The target is a Wzt C-terminal domain-containing protein from Cyanobacteriota.

Target sequence: MAKSASSTKAPRTQAQPKQQTHSETRARYTLGPVSFELSDFRIQGTADDLSVPSPEQSPSIIAEDEIFLATLNIRFNKSPRSALLMCLGTQIIVNLHFEGQGRQTSELDMAAIIVTQKGEFAYAVELEGLPSDLEMHPGLYEVSATVEVGSAEHECSPFVLGYGYMSDLLLQVHPAI

Starting minibinder sequence: RRLYQFNYKNKTEEEQYEEFAEMVILFFGRELGREKIEIIAEYARENGMPVAARAFESYLARL

Backbone model:
């Protein structure tokens, strides 16, 4: 089950230095009705729940039979337009794109859908995957995320209301032993 | 897919809010129904968006 975005009542951003100064956590914003920022894009294995990888510790290394957790944060600017869109129940589609290096690796996408809630401007997104189920063969993968903001009723529409992109995350998958 | 773009050139802030409300009506209005649009119009008025509220109210009057 995908986590609801409203569960992120975590403490405000600490004064601690960001560990992503040269990681590709930077989001692209466009002019329009929706302005948001993406941050803290990371992937971590779950075989050892004491492990909390950061982008500075890339690449993450996981086994084919190890569940990984991909996470990122979405923060909308607090503006009247954003407030209306949150109130409407706006759809956020997060796609992860895995591009393998080498002939035996694969290329795949994962998606999660979030619906905004009135008064909530920050959303923590989690996607869970298992390489063996995804046919993600051993090798090195470049991972990126795209975020699209729009209405579900307009899935055939050529337009989105907002777009974001993060890249340059690395994931290494090794055979199960 | 293309990002939806407002025509922001030479528009007042009020005109920009009106265009925003029209976009919301275009993309969401038919699926939201009268009651939800009434809620959004009231929310807009209570939160300092009277131009958007009037646009939603005008749409409701045409239903």
């Amino acid at each position: 089950m995908a986590k609801s975005a409203s569960s992120t009542k975590a403490p405000r951003t600490q004064a601690q230095p960001k560990q992503q100064t040269h990681s590709e956590t930077r989001a692209r914003y466009t002019l329009g009705p929706v302005s948001f920022e993406l941050s803290d894009f990371r992937i971590q294995g779950t075989a050892d729940d004491l492990s909390v990888p950061s982008p500075e510790q890339s690449p993450s290394i996981i086994a084919e039979d190890e569940i990984f957790l991909a996470t990122l944060n979405i923060r909308f600017n607090k503006s009247p337009r954003s407030a209306l869109l949150m109130c409407l129940g706006t759809q956020i589609i997060v796609n992860l794109h895995f591009e393998g290096q080498g002939r035996q690796t694969s290329e795949l996408d994962m998606a999660a859908i979030i619906v905004t809630q009135k008064g909530e401007f920050a959303y923590a997104v989690e996607l869970e995957g298992l390489p063996s189920d995804l046919e993600m063969h051993p090798g090195l993968y470049e991972v990126s995320a795209t975020v699209e903001v729009g209405s579900a009723e307009h899935e055939c529409s050529p337009f989105v209301l907002g777009y974001g992109y993060m890249s340059d995350l690395l994931l290494q998958v090794h055979p199960a032993i | 897919r293309r990002l939806y773009q407002f025509n922001y050139k030479n528009k007042t802030e009020e005109e920009q809010y009106e265009e925003f409300a029209e976009m919301v009506i275009l993309f969401f209005g038919r699926e939201l129904g009268r009651e939800k649009i009434e809620i959004i119009a009231e929310y807009a008025r209570e939160n300092g968006m009277p131009v958007a509220a009037r646009a939603f109210e005008s749409y409701l009057a045409r239903l």

Structures and binding changes alike are computed predictions, not laboratory measurements.

Trial 1 introduces p.Leu3Met and p.Phe27Met into the starting binder, which serves as the template (the best design so far), and the complex is predicted to be less stable. In the template, Leu3 of the N-terminal loop rests on target Val160 and Gly162, and Phe27 of helix 1 on target His154 and Leu161. The variant cannot be placed reliably. Flexible methionines may fill these sites less snugly, and the template is kept.

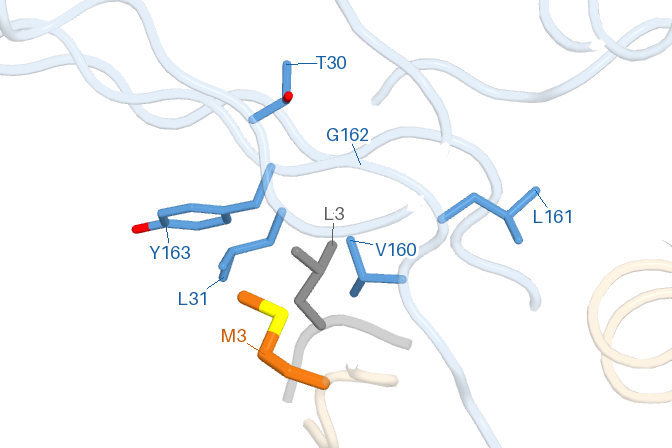
The p.Leu3Met site near target Val160, Leu161 and Gly162, with the old side chain in gray, the new one in orange and target residues in blue. In every panel, a dashed line is a polar contact in that particular model; the text follows the consensus of the predictions, so the two can differ.

In trial 2, the predicted affinity conferred by p.Arg2Glu, p.Leu26Ala and p.Leu32Ala far exceeds that of the template. Glu2, like the arginine, lies against target Phe159 and forms backbone hydrogen bonds with target Pro158 and Val160. Position 26 has no lasting contact before or after, and Ala32 gives up the leucine's contact with target Leu88. Nearby packing rearranges: binder Phe20 gains target Leu88 as binder Phe28 loses it, and binder Tyr17 gains target Leu84. This may contribute, but no single mutation can be credited. The variant becomes the template.

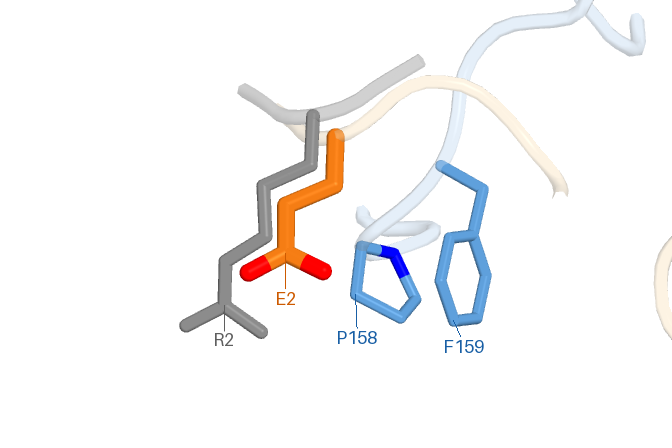
The p.Arg2Glu site beside target Pro158 and Phe159.

With p.Tyr8Trp, p.Phe20Arg and p.Ile39Thr in trial 3, the binder is expected to bind much less tightly. Template Tyr8 touches target Pro33, Ile39 grazes target Cys87, and Phe20 of helix 1 sits against target Leu84, Leu85 and Leu88. No dependable binding mode emerges for the variant. Placing a charge among these leucines is the likeliest cost, and the template stays.

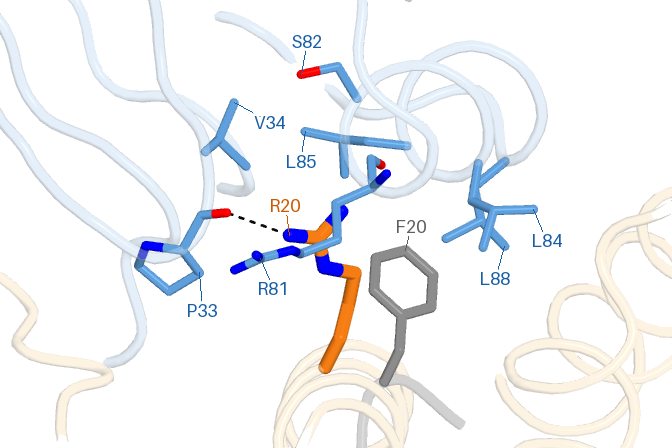
The p.Phe20Arg site with target Arg81, Leu84, Leu85 and Leu88.

Following p.Arg1Gln and p.Phe6Tyr in trial 4, the modelled complex is far less stable. Template Arg1 forms a salt bridge with target Glu148, and Phe6 leans on target Pro33. Neither replacement holds a contact, the binder shifts, and Glu2 loses its backbone hydrogen bonds to the target. One or both original side chains probably help hold the N-terminal loop in place, and both are retained.

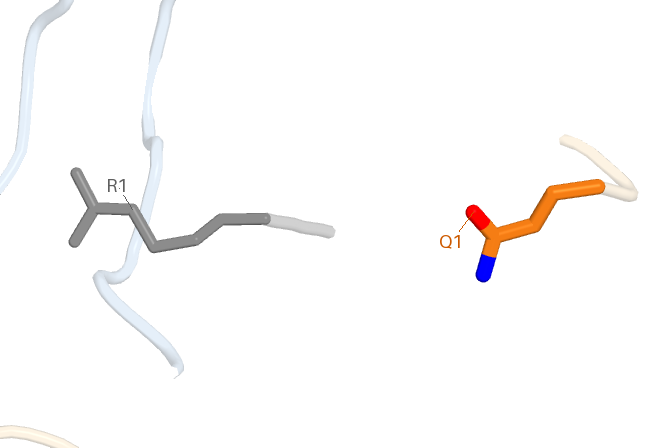
The p.Arg1Gln site, with the old binder overlaid on the new pose and no target residue near enough to draw.

In trial 5, the computed affinity conferred by p.Phe27Leu and p.Phe56Tyr trails that of the template. Leu27 keeps target Leu161 but trades target Phe159 and Val160 for Gly150 and Ser151. In helix 3, Tyr56 meets target Leu84 as the phenylalanine does. The cost may lie in lost aromatic packing or in a hydroxyl near a nonpolar surface. Neither mutation is kept.

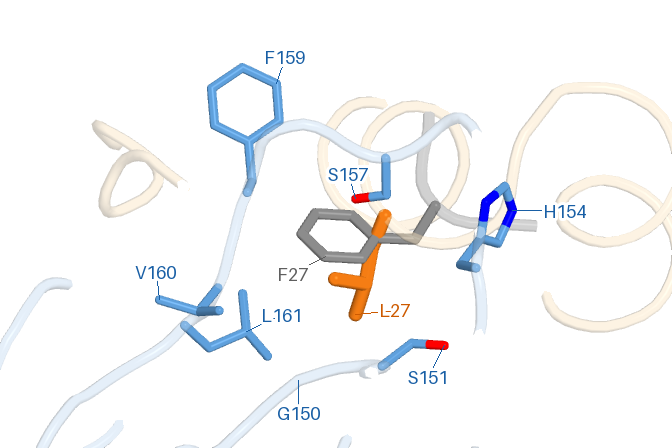
The p.Phe27Leu site with target Gly150, Ser151, Phe159, Val160 and Leu161.

With p.Leu3Ile and p.Phe56Asp in trial 6, binding is expected to be much weaker. Template Leu3 lies along target Val160, Leu161 and Gly162, and Phe56 covers target Leu84. The variant's placement is uncertain, but a short, charged aspartate seems a poor partner for leucine, and the branching of isoleucine may also disturb the loop. The template stands.

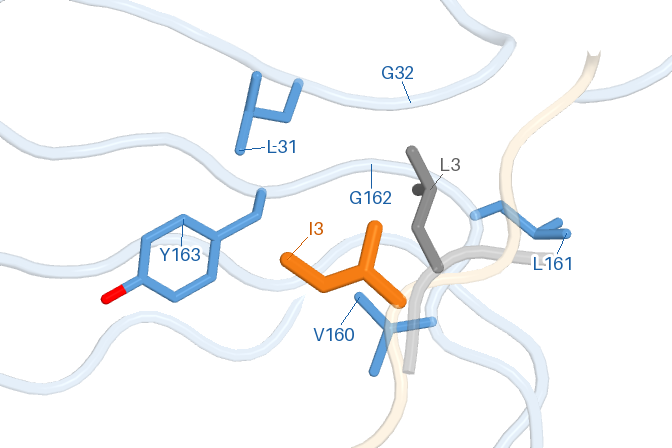
The p.Leu3Ile site with target Leu31, Gly32, Val160 and Gly162.

Following p.Phe6Ile and p.Phe20Trp in trial 7, the complex is predicted to be far less stable. Ile6 leaves target Pro33 and only brushes target Thr30. Trp20 keeps target Leu84 and Leu85 and reaches Val34 and Arg81, but loses Leu88, while binder Met49 parts from target Leu84. The larger ring may fit the leucine patch poorly, though the loss at position 6 could matter as much. Both mutations are dropped.

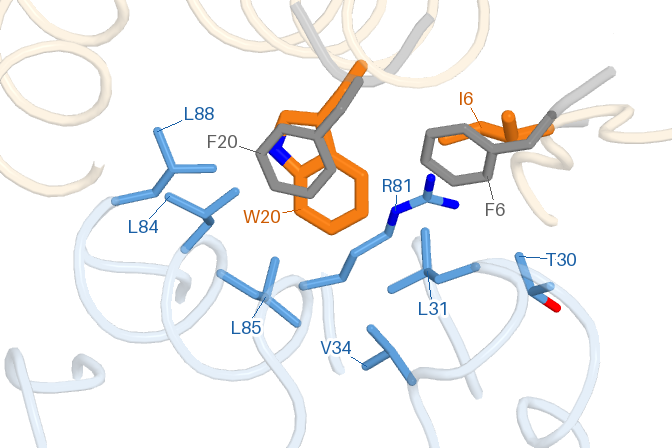
The p.Phe20Trp and p.Phe6Ile sites with target Thr30, Val34, Arg81, Leu84, Leu85 and Leu88.

In trial 8, the predicted affinity conferred by p.Asn10Gly and p.Ala26His exceeds that of the template. Where Ala26 of helix 1 has no lasting contact, histidine hydrogen-bonds to target Ser157 and rests against target Phe159. A polar ring suits this pairing of a hydroxyl and an aromatic side chain, and plausibly helps. Position 10 stays off the target, although glycine may let its loop adjust, since binder Tyr4 gains target Leu161 and binder Tyr8 hydrogen-bonds to target Arg81. Both mutations enter the template.

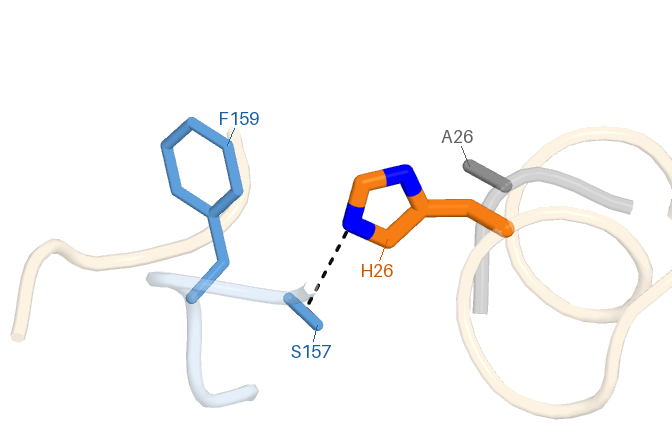
The p.Ala26His site beside target Ser157 and Phe159.

With p.Glu2Met and p.Ala55Gly in trial 9, the binder is expected to bind more tightly. Met2 keeps the backbone hydrogen bonds to target Pro158 and Val160 and the contact with target Phe159. Position 55 in helix 3 has no lasting contact in either form. The contacts do not explain the gain. Both mutations are carried forward.

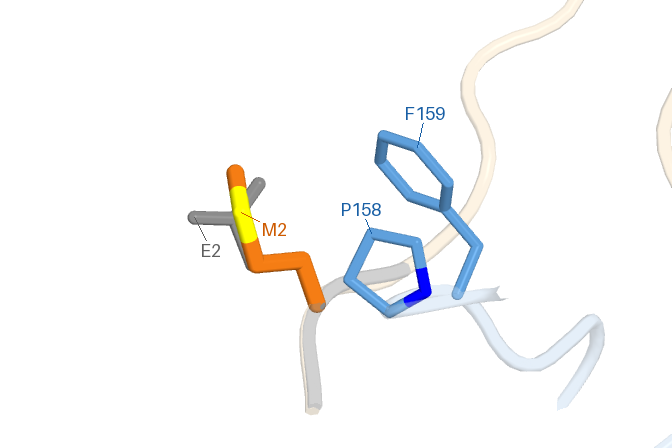
The p.Glu2Met site beside target Pro158 and Phe159.

Following p.Phe20Leu, p.Tyr43Phe and p.Phe56Tyr in trial 10, the modelled complex is much less stable. All three template residues touch target Leu84, and Tyr43 of helix 2 also meets target Ala83, Cys87 and Lys118. The variant has no trustworthy placement, suggesting that even conservative changes are poorly tolerated when combined around this leucine. The template is unchanged.

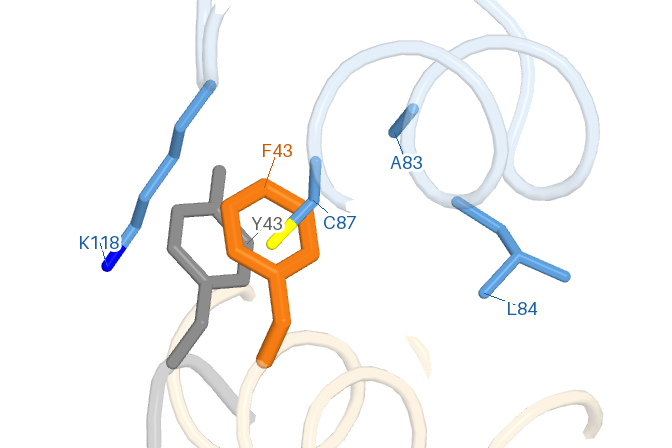
The p.Tyr43Phe site with target Ala83, Leu84, Cys87 and Lys118.

In trial 11, the computed affinity conferred by p.Arg1Gln, p.Phe28Met and p.Tyr43Ser falls far below that of the template. The new contacts cannot be assigned reliably. However, neutral glutamine cannot reproduce the salt bridge to target Glu148, and serine is probably too small to cover target Ala83, Leu84 and Cys87. Phe28 only skims target Leu88 and Gly89, so its part is less clear. The variant is set aside.

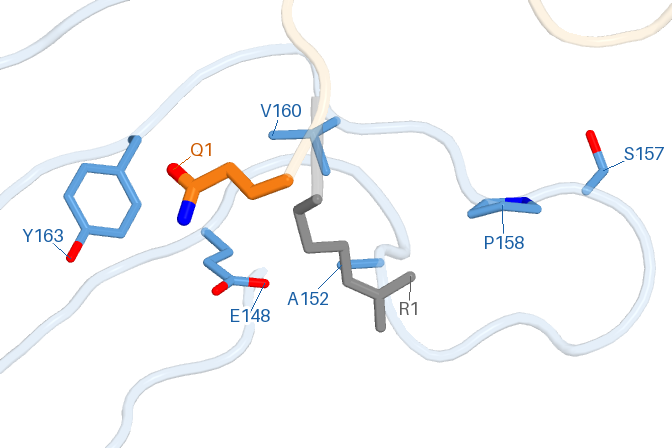
The p.Arg1Gln site with target Glu148, Pro158, Val160 and Tyr163.

With p.Tyr4Phe, p.Glu13Lys and p.Phe20Thr in trial 12, the binder is expected to bind far less tightly. Template Tyr4 lies against target Phe159 and Leu161, Glu13 grazes target Arg81, and Phe20 covers the target's leucine patch. The variant's position is unresolved. Threonine probably leaves that patch underfilled, and lysine may repel the arginine. None of the mutations is kept.

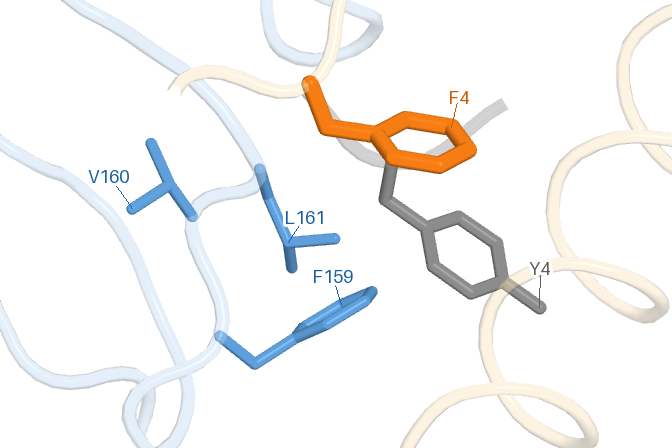
The p.Tyr4Phe site with target Phe159, Val160 and Leu161.

Following p.Gln16His and p.Phe28Leu in trial 13, the complex is predicted to be much less stable. Gln16 of helix 1 hydrogen-bonds to target Arg81, whereas histidine scarcely reaches it. Binder Tyr17 also loses this arginine, although binder Tyr8 and Phe20 gain it. Leu28 exchanges marginal contacts with target Leu88 and Gly89 for one with target His154. The glutamine's hydrogen bond may matter, but its effect is not isolated. The template stays.

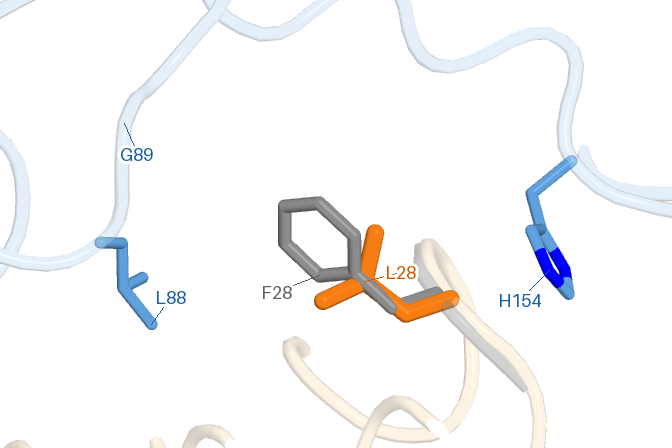
The p.Phe28Leu site with target Leu88, Gly89 and His154.

In trial 14, the predicted affinity conferred by p.Leu3Ile and p.Tyr4Phe trails that of the template by a wide margin. Leu3 fits against target Leu31, Gly32 and Gly162, while isoleucine merely brushes target Arg28 and Phe159. Phe4 keeps target Phe159 but loses target Leu161 and the backbone hydrogen bond to target Val160. Small side-chain changes thus appear able to disturb the loop's backbone pairing. Both are discarded.

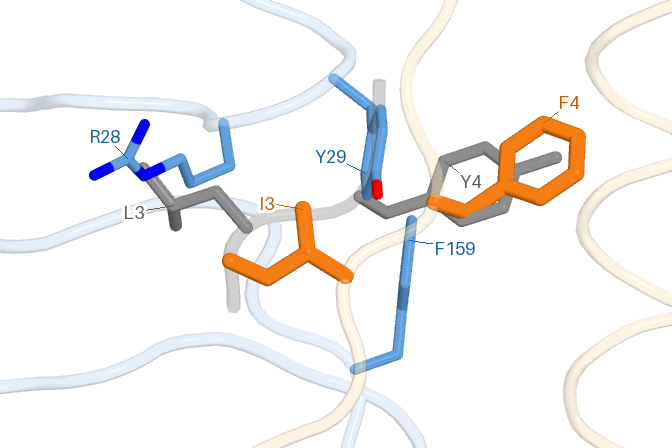
The p.Leu3Ile and p.Tyr4Phe sites near target Arg28, Tyr29 and Phe159, with the old binder overlaid on the new pose.

With p.Glu13Asp, p.Lys36Gln and p.Ile40Val in trial 15, binding is expected to be far weaker. Asp13 loses the glutamate's light contact with target Arg81. In helix 2, Gln36 still touches target Leu88 but lacks the lysine's hydrogen bond to its backbone, while Val40 retains target Cys87 and Leu88. The salt bridge from binder Arg1 to target Glu148 also disappears. Each new side chain is shorter, so lost reach is a plausible cause. The template is retained.

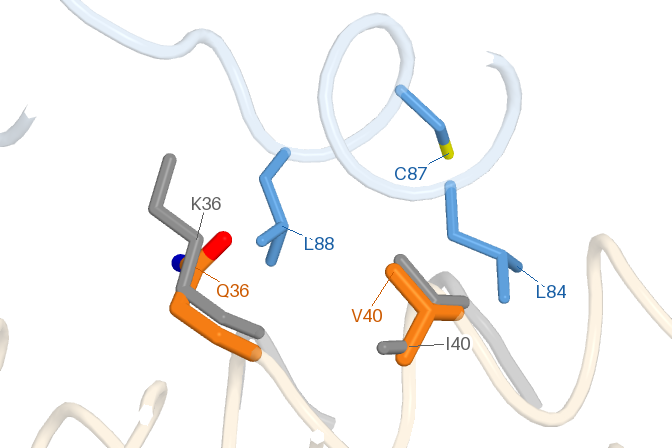
The p.Ile40Val and p.Lys36Gln sites with target Leu84, Cys87 and Leu88.

Following p.Arg1Tyr and p.Tyr17Phe in trial 16, the modelled complex is less stable. Tyr1 still lies against target Glu148 and Val160 and adds target Tyr163, but forms no salt bridge. Phe17 keeps target Leu84 and loses target Arg81. The added packing apparently fails to offset these losses, and neither mutation is adopted.

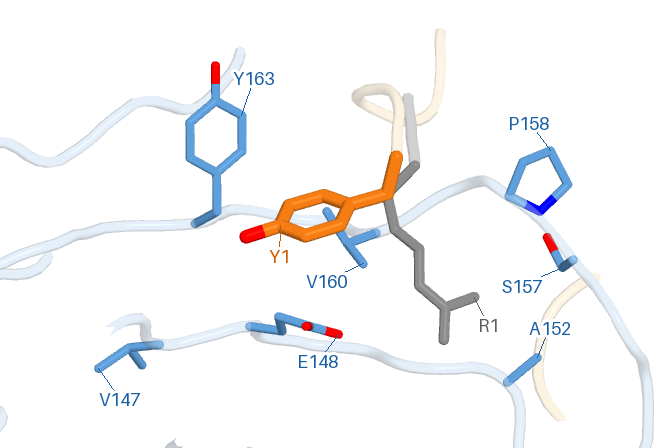
The p.Arg1Tyr site with target Glu148, Val160 and Tyr163.

In trial 17, the computed affinity conferred by p.Met2Arg and p.Glu13Leu roughly equals that of the template. Arg2 preserves the backbone hydrogen bonds and the contact with target Phe159, and Leu13, like the glutamate, only grazes target Arg81. Arginine, glutamate and methionine all make the same contacts at position 2, suggesting that it acts largely through its backbone. The template is kept.

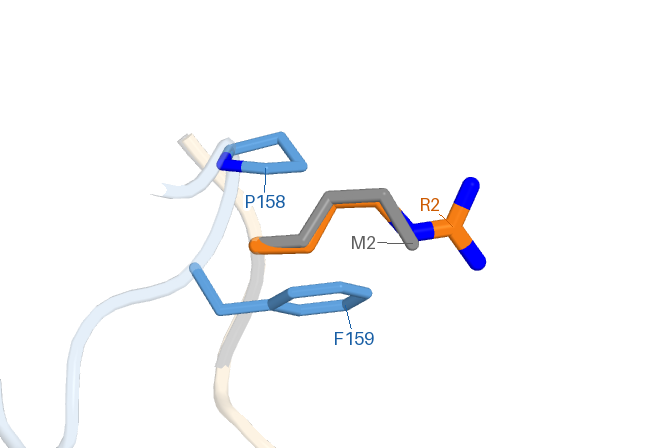
The p.Met2Arg site beside target Pro158 and Phe159.

With p.Tyr4Ser, p.Tyr8Arg and p.Lys36Asn in trial 18, the binder is expected to bind much less tightly. Template Tyr4 covers target Phe159 and Leu161, Tyr8 leans on target Arg81, and Lys36 bonds to the backbone of target Leu88. No reliable arrangement is found for the variant. Lost ring packing, repulsion between arginines and the shorter reach of asparagine could each contribute. The template stands.

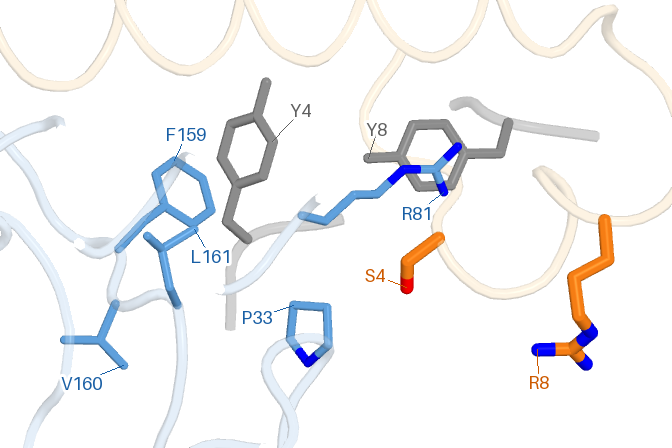
The p.Tyr4Ser and p.Tyr8Arg sites near target Pro33, Arg81, Phe159 and Leu161, with the variant overlaid on the earlier design's pose.

Following p.Leu3Phe, p.Tyr4Asp and p.Phe56Ile in trial 19, the complex is predicted to be far less stable. Positions 3 and 4 lose their hold on the target segment from Phe159 to Gly162, and position 56 leaves target Leu84. The binder shifts, breaking the Arg1 salt bridge and the backbone bond from Met2 to target Pro158. Extra bulk at position 3 and a charge at position 4 may dislodge the loop. The mutations are not carried forward.

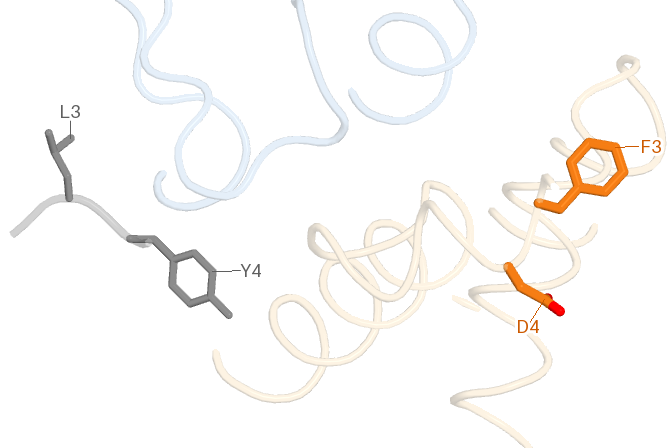
The p.Leu3Phe and p.Tyr4Asp sites, with the old binder overlaid on the new pose and no target residue near enough to draw.

The best design overall is the template from trial 9, which is predicted to bind far more tightly than the starting binder and has a confidently modelled interface. It differs from the start by p.Arg2Met, p.Asn10Gly, p.Leu26His, p.Leu32Ala and p.Ala55Gly.

Final sequence: RMLYQFNYKGKTEEEQYEEFAEMVIHFFGREAGREKIEIIAEYARENGMPVAARGFESYLARL

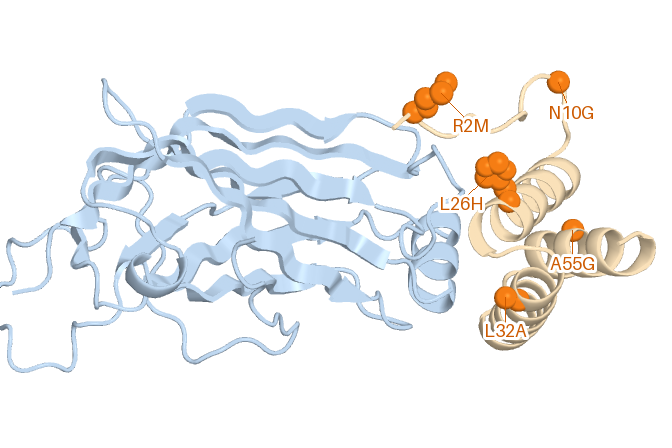
The whole final complex, with the target in pale blue, the binder in pale orange and the side chains that differ from the start as orange spheres.

The predictions favor a binder that holds two target surfaces, although every trial combines mutations, so preferences at single positions are inferences. Along target Pro158 to Gly162, they favor an N-terminal loop paired through the backbone at positions 2 and 4, with arginine at position 1 for target Glu148, leucine at 3, tyrosine at 4 and phenylalanine at 6. Position 2 accepts varied side chains. Binder His26 and Phe27 add ring packing against target Phe159.

On the target helix bearing Leu84, Leu85 and Leu88, the predictions favor closely fitted hydrophobic cover from binder Phe20, supported by Tyr17, Ile40, Tyr43 and Phe56. At its edges, they favor long polar side chains, with binder Gln16 bonding to target Arg81 and binder Lys36 to the backbone of target Leu88. They disfavor charged or small polar residues facing the leucines, a larger or smaller residue at position 20, loss of the charge at position 1, and even conservative replacements at positions 3 and 4.